Biochemist: What surface does this nanobody cover on its target, an AMMECR1 domain-containing protein from Spirochaetaceae?

The target sequence is MVCRALRRELLGYSRGLLEESLLGVPAPPLPRGDALLEEKRGLFVTLRLQGALRGCIGRIVAEVALPETLRHCTLEAAFGDRRFSPLTGEELSMLTIEHSLLSPPRPLAKAENLRLGVDGVIFSLGGARSVFLPEVALEQGWDTRALLEALARKAGLSPRAWRDSGARFQVFQTCHYGEDDRG

The starting nanobody is QVQLVESGGGSVQAGGSLRLSCAASGSVSRIIAMAWFRQAPGKGREGVAVIGNTAYEADAVKGRFTISQDNAKNTLYLQMNSLKPEDTAMYYCAADVSGKGNWFDDGGELFDYWGQGTQVTVSS

In silico complex, binder last:
Amino acid sequence: MVCRALRRELLGYSRGLLEESLLGVPAPPLPRGDALLEEKRGLFVTLRLQGALRGCIGRIVAEVALPETLRHCTLEAAFGDRRFSPLTGEELSMLTIEHSLLSPPRPLAKAENLRLGVDGVIFSLGGARSVFLPEVALEQGWDTRALLEALARKAGLSPRAWRDSGARFQVFQTCHYGEDDRG
Amino acid sequence: QVQLVESGGGSVQAGGSLRLSCAASGSVSRIIAMAWFRQAPGKGREGVAVIGNTAYEADAVKGRFTISQDNAKNTLYLQMNSLKPEDTAMYYCAADVSGKGNWFDDGGELFDYWGQGTQVTVSS
Repeated sequence: MVCRALRRELLGYSRGLLEESLLGVPAPPLPRGDALLEEKRGLFVTLRLQGALRGCIGRIVAEVALPETLRHCTLEAAFGDRRFSPLTGEELSMLTIEHSLLSPPRPLAKAENLRLGVDGVIFSLGGARSVFLPEVALEQGWDTRALLEALARKAGLSPRAWRDSGARFQVFQTCHYGEDDRG
Repeated sequence: QVQLVESGGGSVQAGGSLRLSCAASGSVSRIIAMAWFRQAPGKGREGVAVIGNTAYEADAVKGRFTISQDNAKNTLYLQMNSLKPEDTAMYYCAADVSGKGNWFDDGGELFDYWGQGTQVTVSS
């Protein structure tokens, strides 16, 4: 759970980084004063321009503390998302920033217990790995079996591979917030 | 509810050319970007080219490969010129619908839809 004050501070940090890069103003202060800031949390930064997707970069599992992950994902969403040209300074006034913060992945003992629309899922078997975010199964109209078969296919395996005794599953949830949210 | 079918792979001598095609069907109006990935034996899957609002080709193929699309036919193309033995790989078409996690540089982990692949073999 991310309190509203911390959400506002994290969004301000993302915007400050973009302002530094595009307008040449001083770097924003690092967020501090919350234990969450020391955690290695997966995160997505989404940029929208007048409601339309303008960039979105993230990490499911982070290797560094949250402020560094946020910095990387913010700058990459703006300047390194290969689907779009780099963000420009003229776009800042029309831009909105959103974050999706991921809970730490936890083992799921029975794949059948996956909660559609709630759980993101990471599948692994041997050296193969795949992932779907929580919303994907609902967007696709999949039931649990269809989702698990799709996970196996995405990992380059037979659709039945999710049933292999060596198959491992982890689940996570997302907390989404953005600059247009009411405080 | 997007299906992707690759074609155009095959064997060619070094210096030759191939053109890969990927036909998209189903809910194609929702596609934000399409991309080509490749995987050689014993290596990780790597991004080759992506086209969304703009086109990008990876450094290893820039100047030799060109990504393009024909929206009227919902078809993605990869023109591969000056082929080298190092280009030998299974080539995959992928489509991004969700808009999240465009991981082109990280093997495409969050691209939503994938084709079955088409083999390209370049002999010296």

Structural biologist: It covers several strands, nearby helices and a loop carrying the target's Arg82 and Arg83. Numbering is sequential along each chain, without an antibody scheme. Every structure and binding outcome here is computed rather than measured.

Biochemist: How does the binder mutant G52Y, N102F, L110Y look for binding?

Structural biologist: Very poor; predicted binding deteriorates sharply. Originally, CDR2's Gly52 and CDR3's Asn102 only graze the target, while Leu110 rests on its Phe44. The added rings may not fit, but there is no reliable pose to inspect.

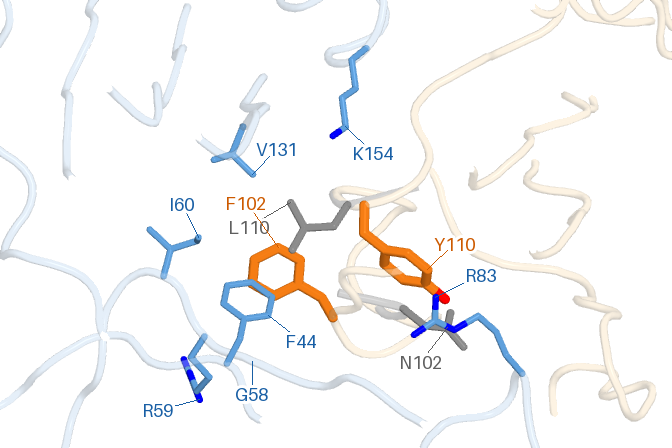
L110Y and N102F near target Phe44 and Arg59, with old side chains gray, new ones orange and target residues blue. Dashes in these pictures mark polar contacts in a single prediction; the description keeps to bonds found in a majority of the models.

Biochemist: In which direction do N53S, F111Y and D112L push binding?

Structural biologist: Upward, in the prediction, making this the current lead. Ser53 keeps the backbone hydrogen bond to target Arg83 and adds one from its hydroxyl. Tyr111 preserves a backbone bond to target Lys154. Leu112 packs against target Phe132 and Gln140, where aspartate made little contact. Any of these mutations could contribute.

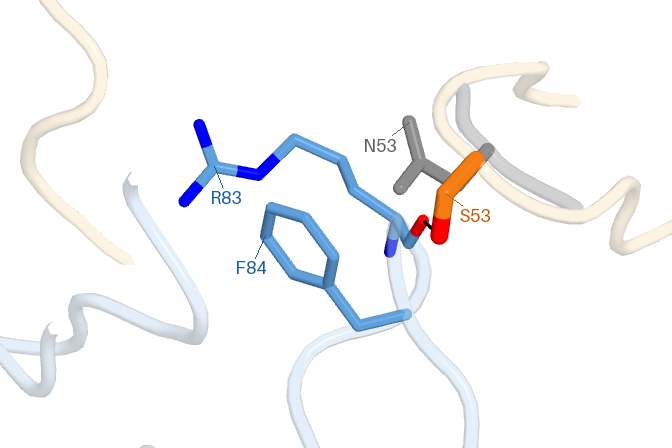
N53S beside target Arg83 and Phe84.

Biochemist: Would you expect K100F, E109W and L110E to loosen the binder's hold?

Structural biologist: Yes, the predicted hold loosens greatly. In CDR3, Phe100 retains lysine's packing, but Trp109 forfeits the salt bridge to target Arg129, and Glu110 loses leucine's contacts with target Phe44 and Leu133. Either loss could matter.

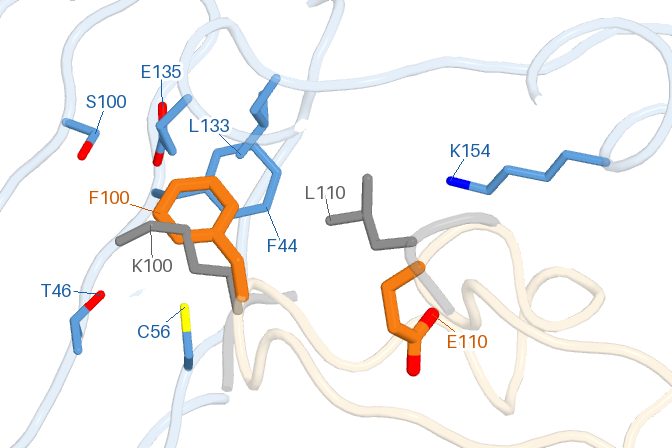
K100F and L110E near target Phe44, Cys56 and Leu133.

Biochemist: Does L110F reduce binding?

Structural biologist: No, predicted binding holds about level. The ring keeps target Phe44 and Leu133 and also reaches Ile60, without evident benefit. The current lead keeps leucine.

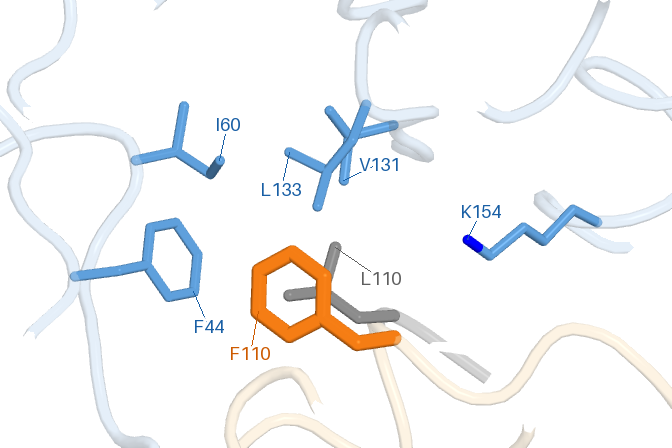
L110F among target Phe44, Ile60 and Leu133.

Biochemist: How does L110Y look on its own?

Structural biologist: Poor; modelled binding deteriorates. Tyrosine contacts target Phe44, Ile60 and Val131 but leaves Leu133, and a new hydrogen bond from binder Trp103 to target Gly58 doesn't compensate. Since phenylalanine is tolerated, the hydroxyl probably suits this hydrophobic patch badly.

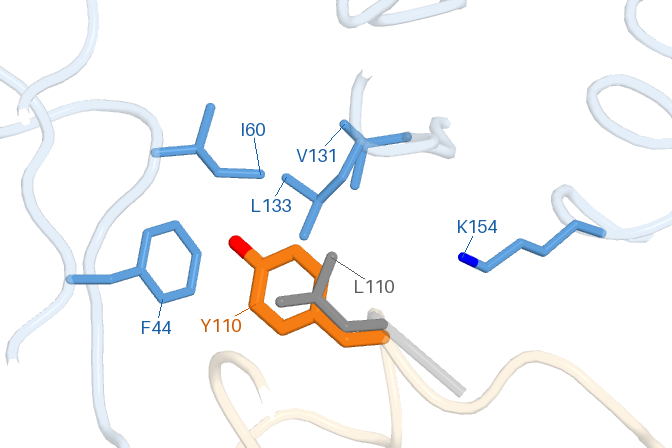
L110Y among target Phe44, Ile60, Val131 and Leu133.

Biochemist: Which way do G101M and L112R push binding?

Structural biologist: Upward, as computed, and both join the current lead. Met101 keeps glycine's backbone bond to target Cys56, adds one to Gly58 on that strand, and lies against Arg83. Arg112 trades leucine's contacts for packing on target Val136 and a salt bridge to Glu139. Binder Trp103 also gains contact with target Glu76. Strand pairing and charge matching may both help.

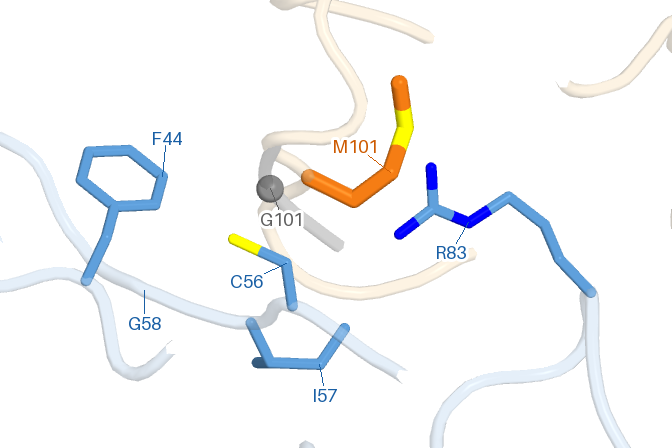
G101M beside target Cys56, Gly58 and Arg83.

Biochemist: Would you expect G99S with N102D to loosen the hold?

Structural biologist: Yes, it is predicted to loosen severely. Gly99's backbone bonds to target Arg83, whereas Ser99 touches target Leu53 instead. Asp102 stays peripheral, and binder Thr54 loses its own bond to Arg83. The grip on that loop seems disturbed.

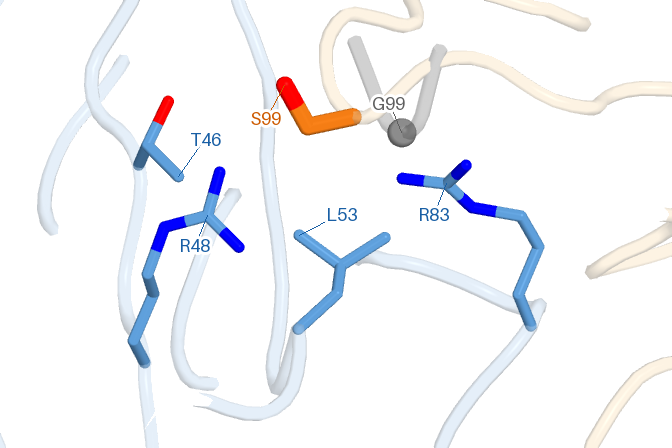
G99S near target Leu53 and Arg83.

Biochemist: Do S53Y, Y56S and Y111Q reduce binding?

Structural biologist: Yes, predicted binding drops steeply. In the current lead, Ser53 bonds to target Arg83, Tyr56 leans on target Arg82, and Tyr111 now only brushes target Lys154. The mutant cannot be placed confidently, so its contacts are unknown.

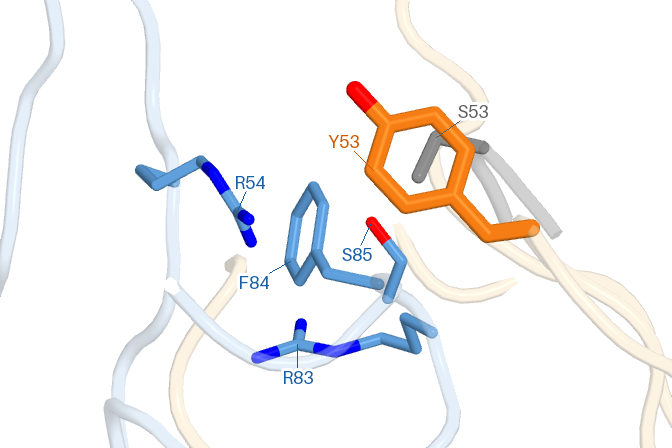
S53Y beside target Arg83, Phe84 and Ser85.

Biochemist: How does S53L alone look?

Structural biologist: Very poor; computed binding is far weaker, with no trustworthy pose. Leucine lacks the hydroxyl that bonds to the backbone of target Arg83, and it may crowd that loop.

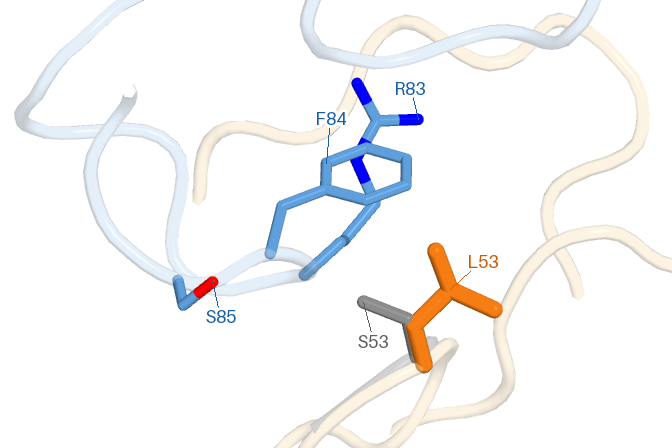
S53L laid onto the earlier pose, near target Arg83 and Phe84.

Biochemist: In which direction do A33L and T54V move binding?

Structural biologist: Far downward, by prediction. CDR1's Ala33 nestles against target Arg83, while Thr54 pairs with that arginine's backbone. Leucine may be too large, but the mutant's placement is uncertain and neither mutation is isolated.

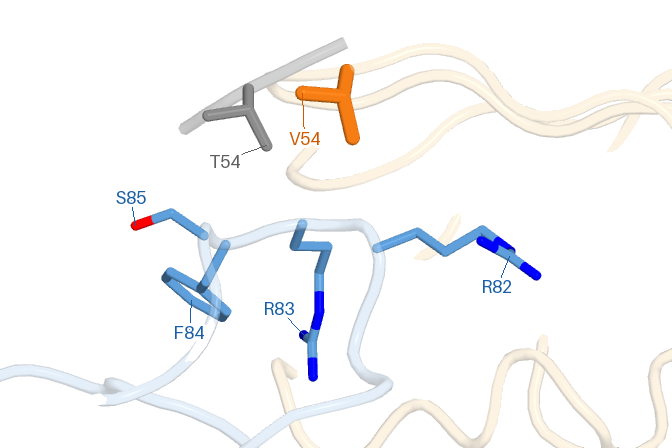
T54V near target Arg83 and Ser85.

Biochemist: Would A33K with Y56A loosen the hold?

Structural biologist: Yes, the modelled hold is much looser. No dependable pose emerges, though lysine would bring positive charge toward target Arg83, and alanine removes the ring lying against target Arg82.

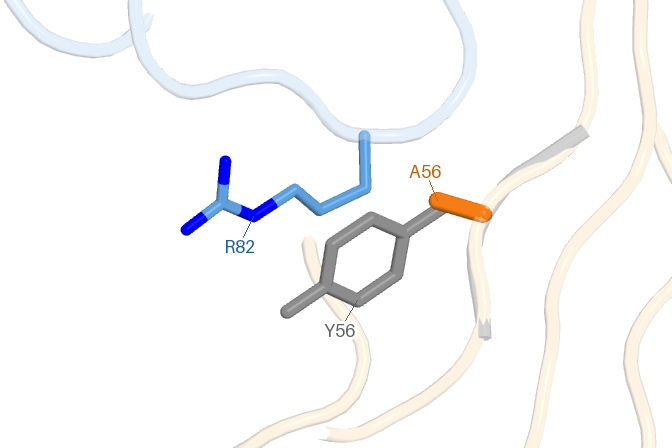
Y56A laid onto the earlier pose, beside target Arg82.

Biochemist: Does A33K with S53A reduce binding?

Structural biologist: Yes, heavily, in the prediction, and the docking is again uncertain. Both original residues contact target Arg83, so charge repulsion or the missing serine hydroxyl could be responsible.

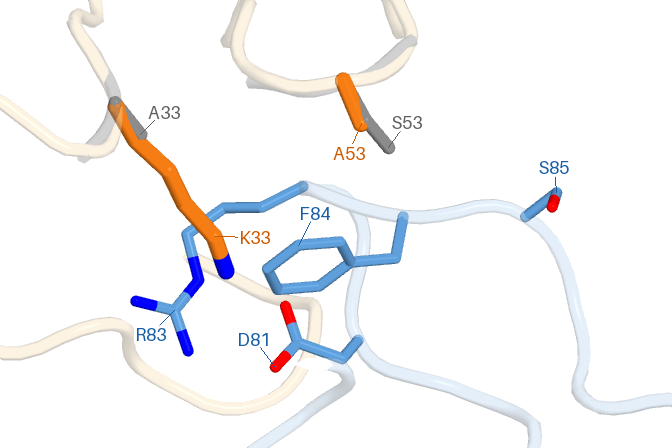
S53A and A33K laid onto the earlier pose, near target Asp81 and Arg83.

Biochemist: How do I32E and Y56Q look?

Structural biologist: Very poor; expected binding deteriorates greatly. Glu32 in CDR1 still touches target Leu53, and Gln56 keeps target Arg82, even bonding to its backbone. Despite other new hydrogen bonds, binder Lys100 loses target Leu133 and binder Phe104 loses target Arg82. The contacts don't clearly explain so large a fall.

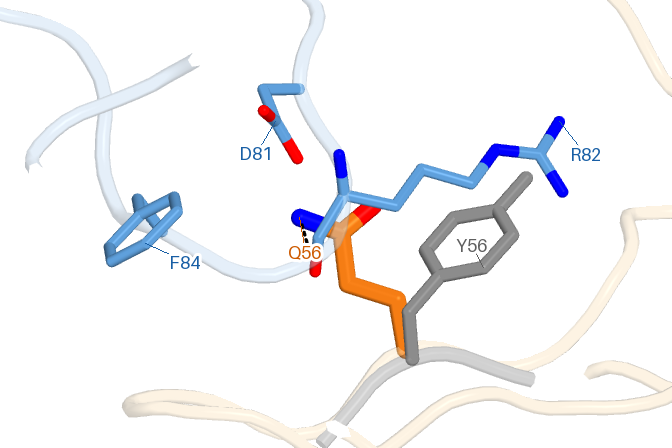
Y56Q near target Asp81, Arg82 and Phe84.

Biochemist: Which way do Y56F and E109K push binding?

Structural biologist: Steeply downward, as modelled, leaving no credible pose. Lys109 would face target Arg129 with a like charge where glutamate makes a salt bridge. Losing Tyr56's hydroxyl near target Arg82 might also contribute.

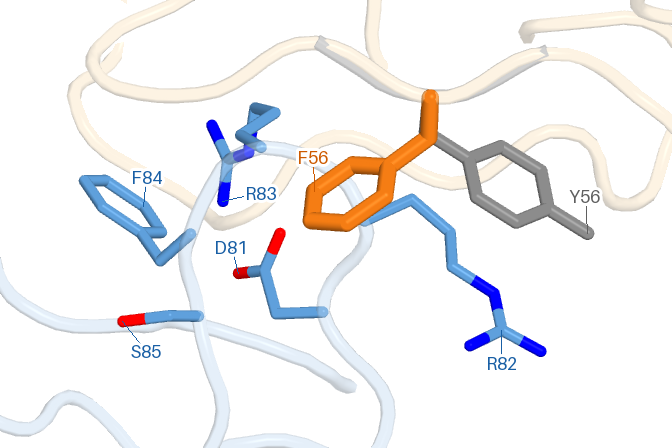
Y56F laid onto the earlier pose, near target Arg82 and Arg83.

Biochemist: Would you expect F104E to loosen the hold?

Structural biologist: No, it tightens the predicted hold, and this mutant becomes the current lead. This CDR3 position exchanges packing against target Arg82 for a salt bridge with target Arg59. Binder Trp103 gains a backbone bond to target Gly58 and binder Thr54 reaches target Ser85, though Ser53 leaves target Phe84. An acid plausibly suits this arginine-rich surface.

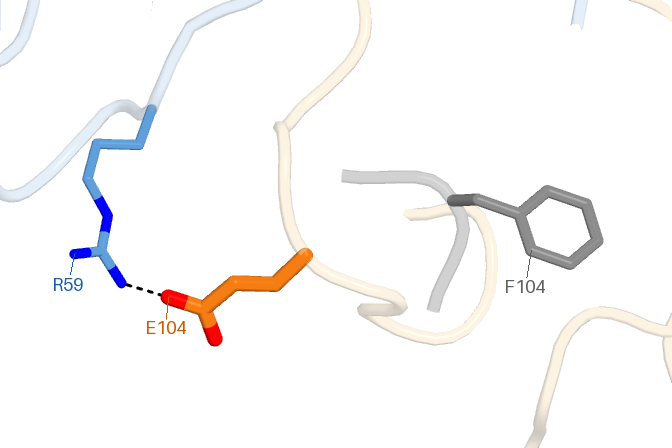
F104E beside target Arg59, with the old binder laid onto the new pose.

Biochemist: Do G52F, S53G and K100D reduce binding?

Structural biologist: Yes, computed binding falls drastically, with no convincing pose. The first two add bulk and remove a hydroxyl near target Arg83. Aspartate probably cannot match Lys100's reach across target Phe44, Cys56 and Leu133.

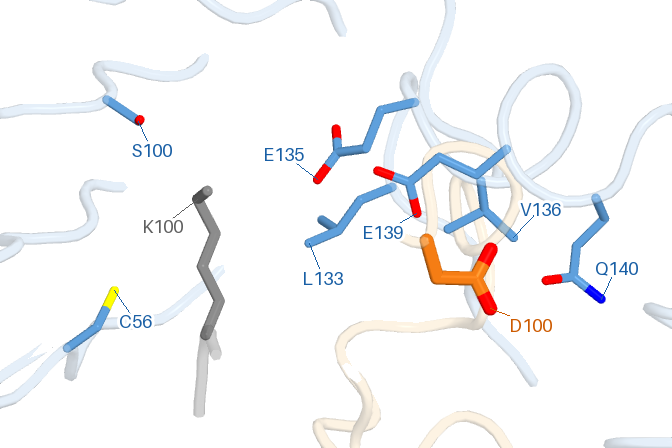
K100D laid onto the earlier pose, near target Cys56, Leu133 and Glu135.

Biochemist: Which design comes out best overall?

Structural biologist: The one carrying N53S, G101M, F104E, F111Y and L112R. It is predicted to bind far better than the start, with a confidently modelled interface.

Its sequence is QVQLVESGGGSVQAGGSLRLSCAASGSVSRIIAMAWFRQAPGKGREGVAVIGSTAYEADAVKGRFTISQDNAKNTLYLQMNSLKPEDTAMYYCAADVSGKMNWEDDGGELYRYWGQGTQVTVSS

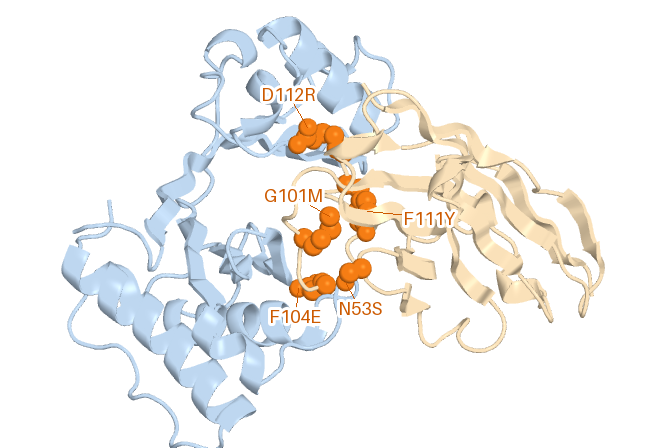
The final complex, with the target pale blue, the binder pale orange and side chains differing from the start as orange spheres.

Biochemist: So what does this target want from a binder?

Structural biologist: The predictions favor enclosing target Arg83 with the binder's small Ala33 and Gly99, hydrogen-bonding Ser53 and Thr54, and acidic Asp96, while Val50 and Tyr56 cover target Arg82. Binder Met101 and Trp103 pair with the target strand through their backbones. Target Phe44 and Leu133 suit the long chain of Lys100 and leucine or phenylalanine at 110. Binder Glu104, Glu109 and Arg112 complement target Arg59, Arg129 and Glu139, respectively.

The clearest things to avoid are leucine at 53 and tyrosine at 110. Bulk at 33 or 52, replacing Tyr56 and removing the acid at 109 also look unfavorable, though that evidence comes only from combined mutations.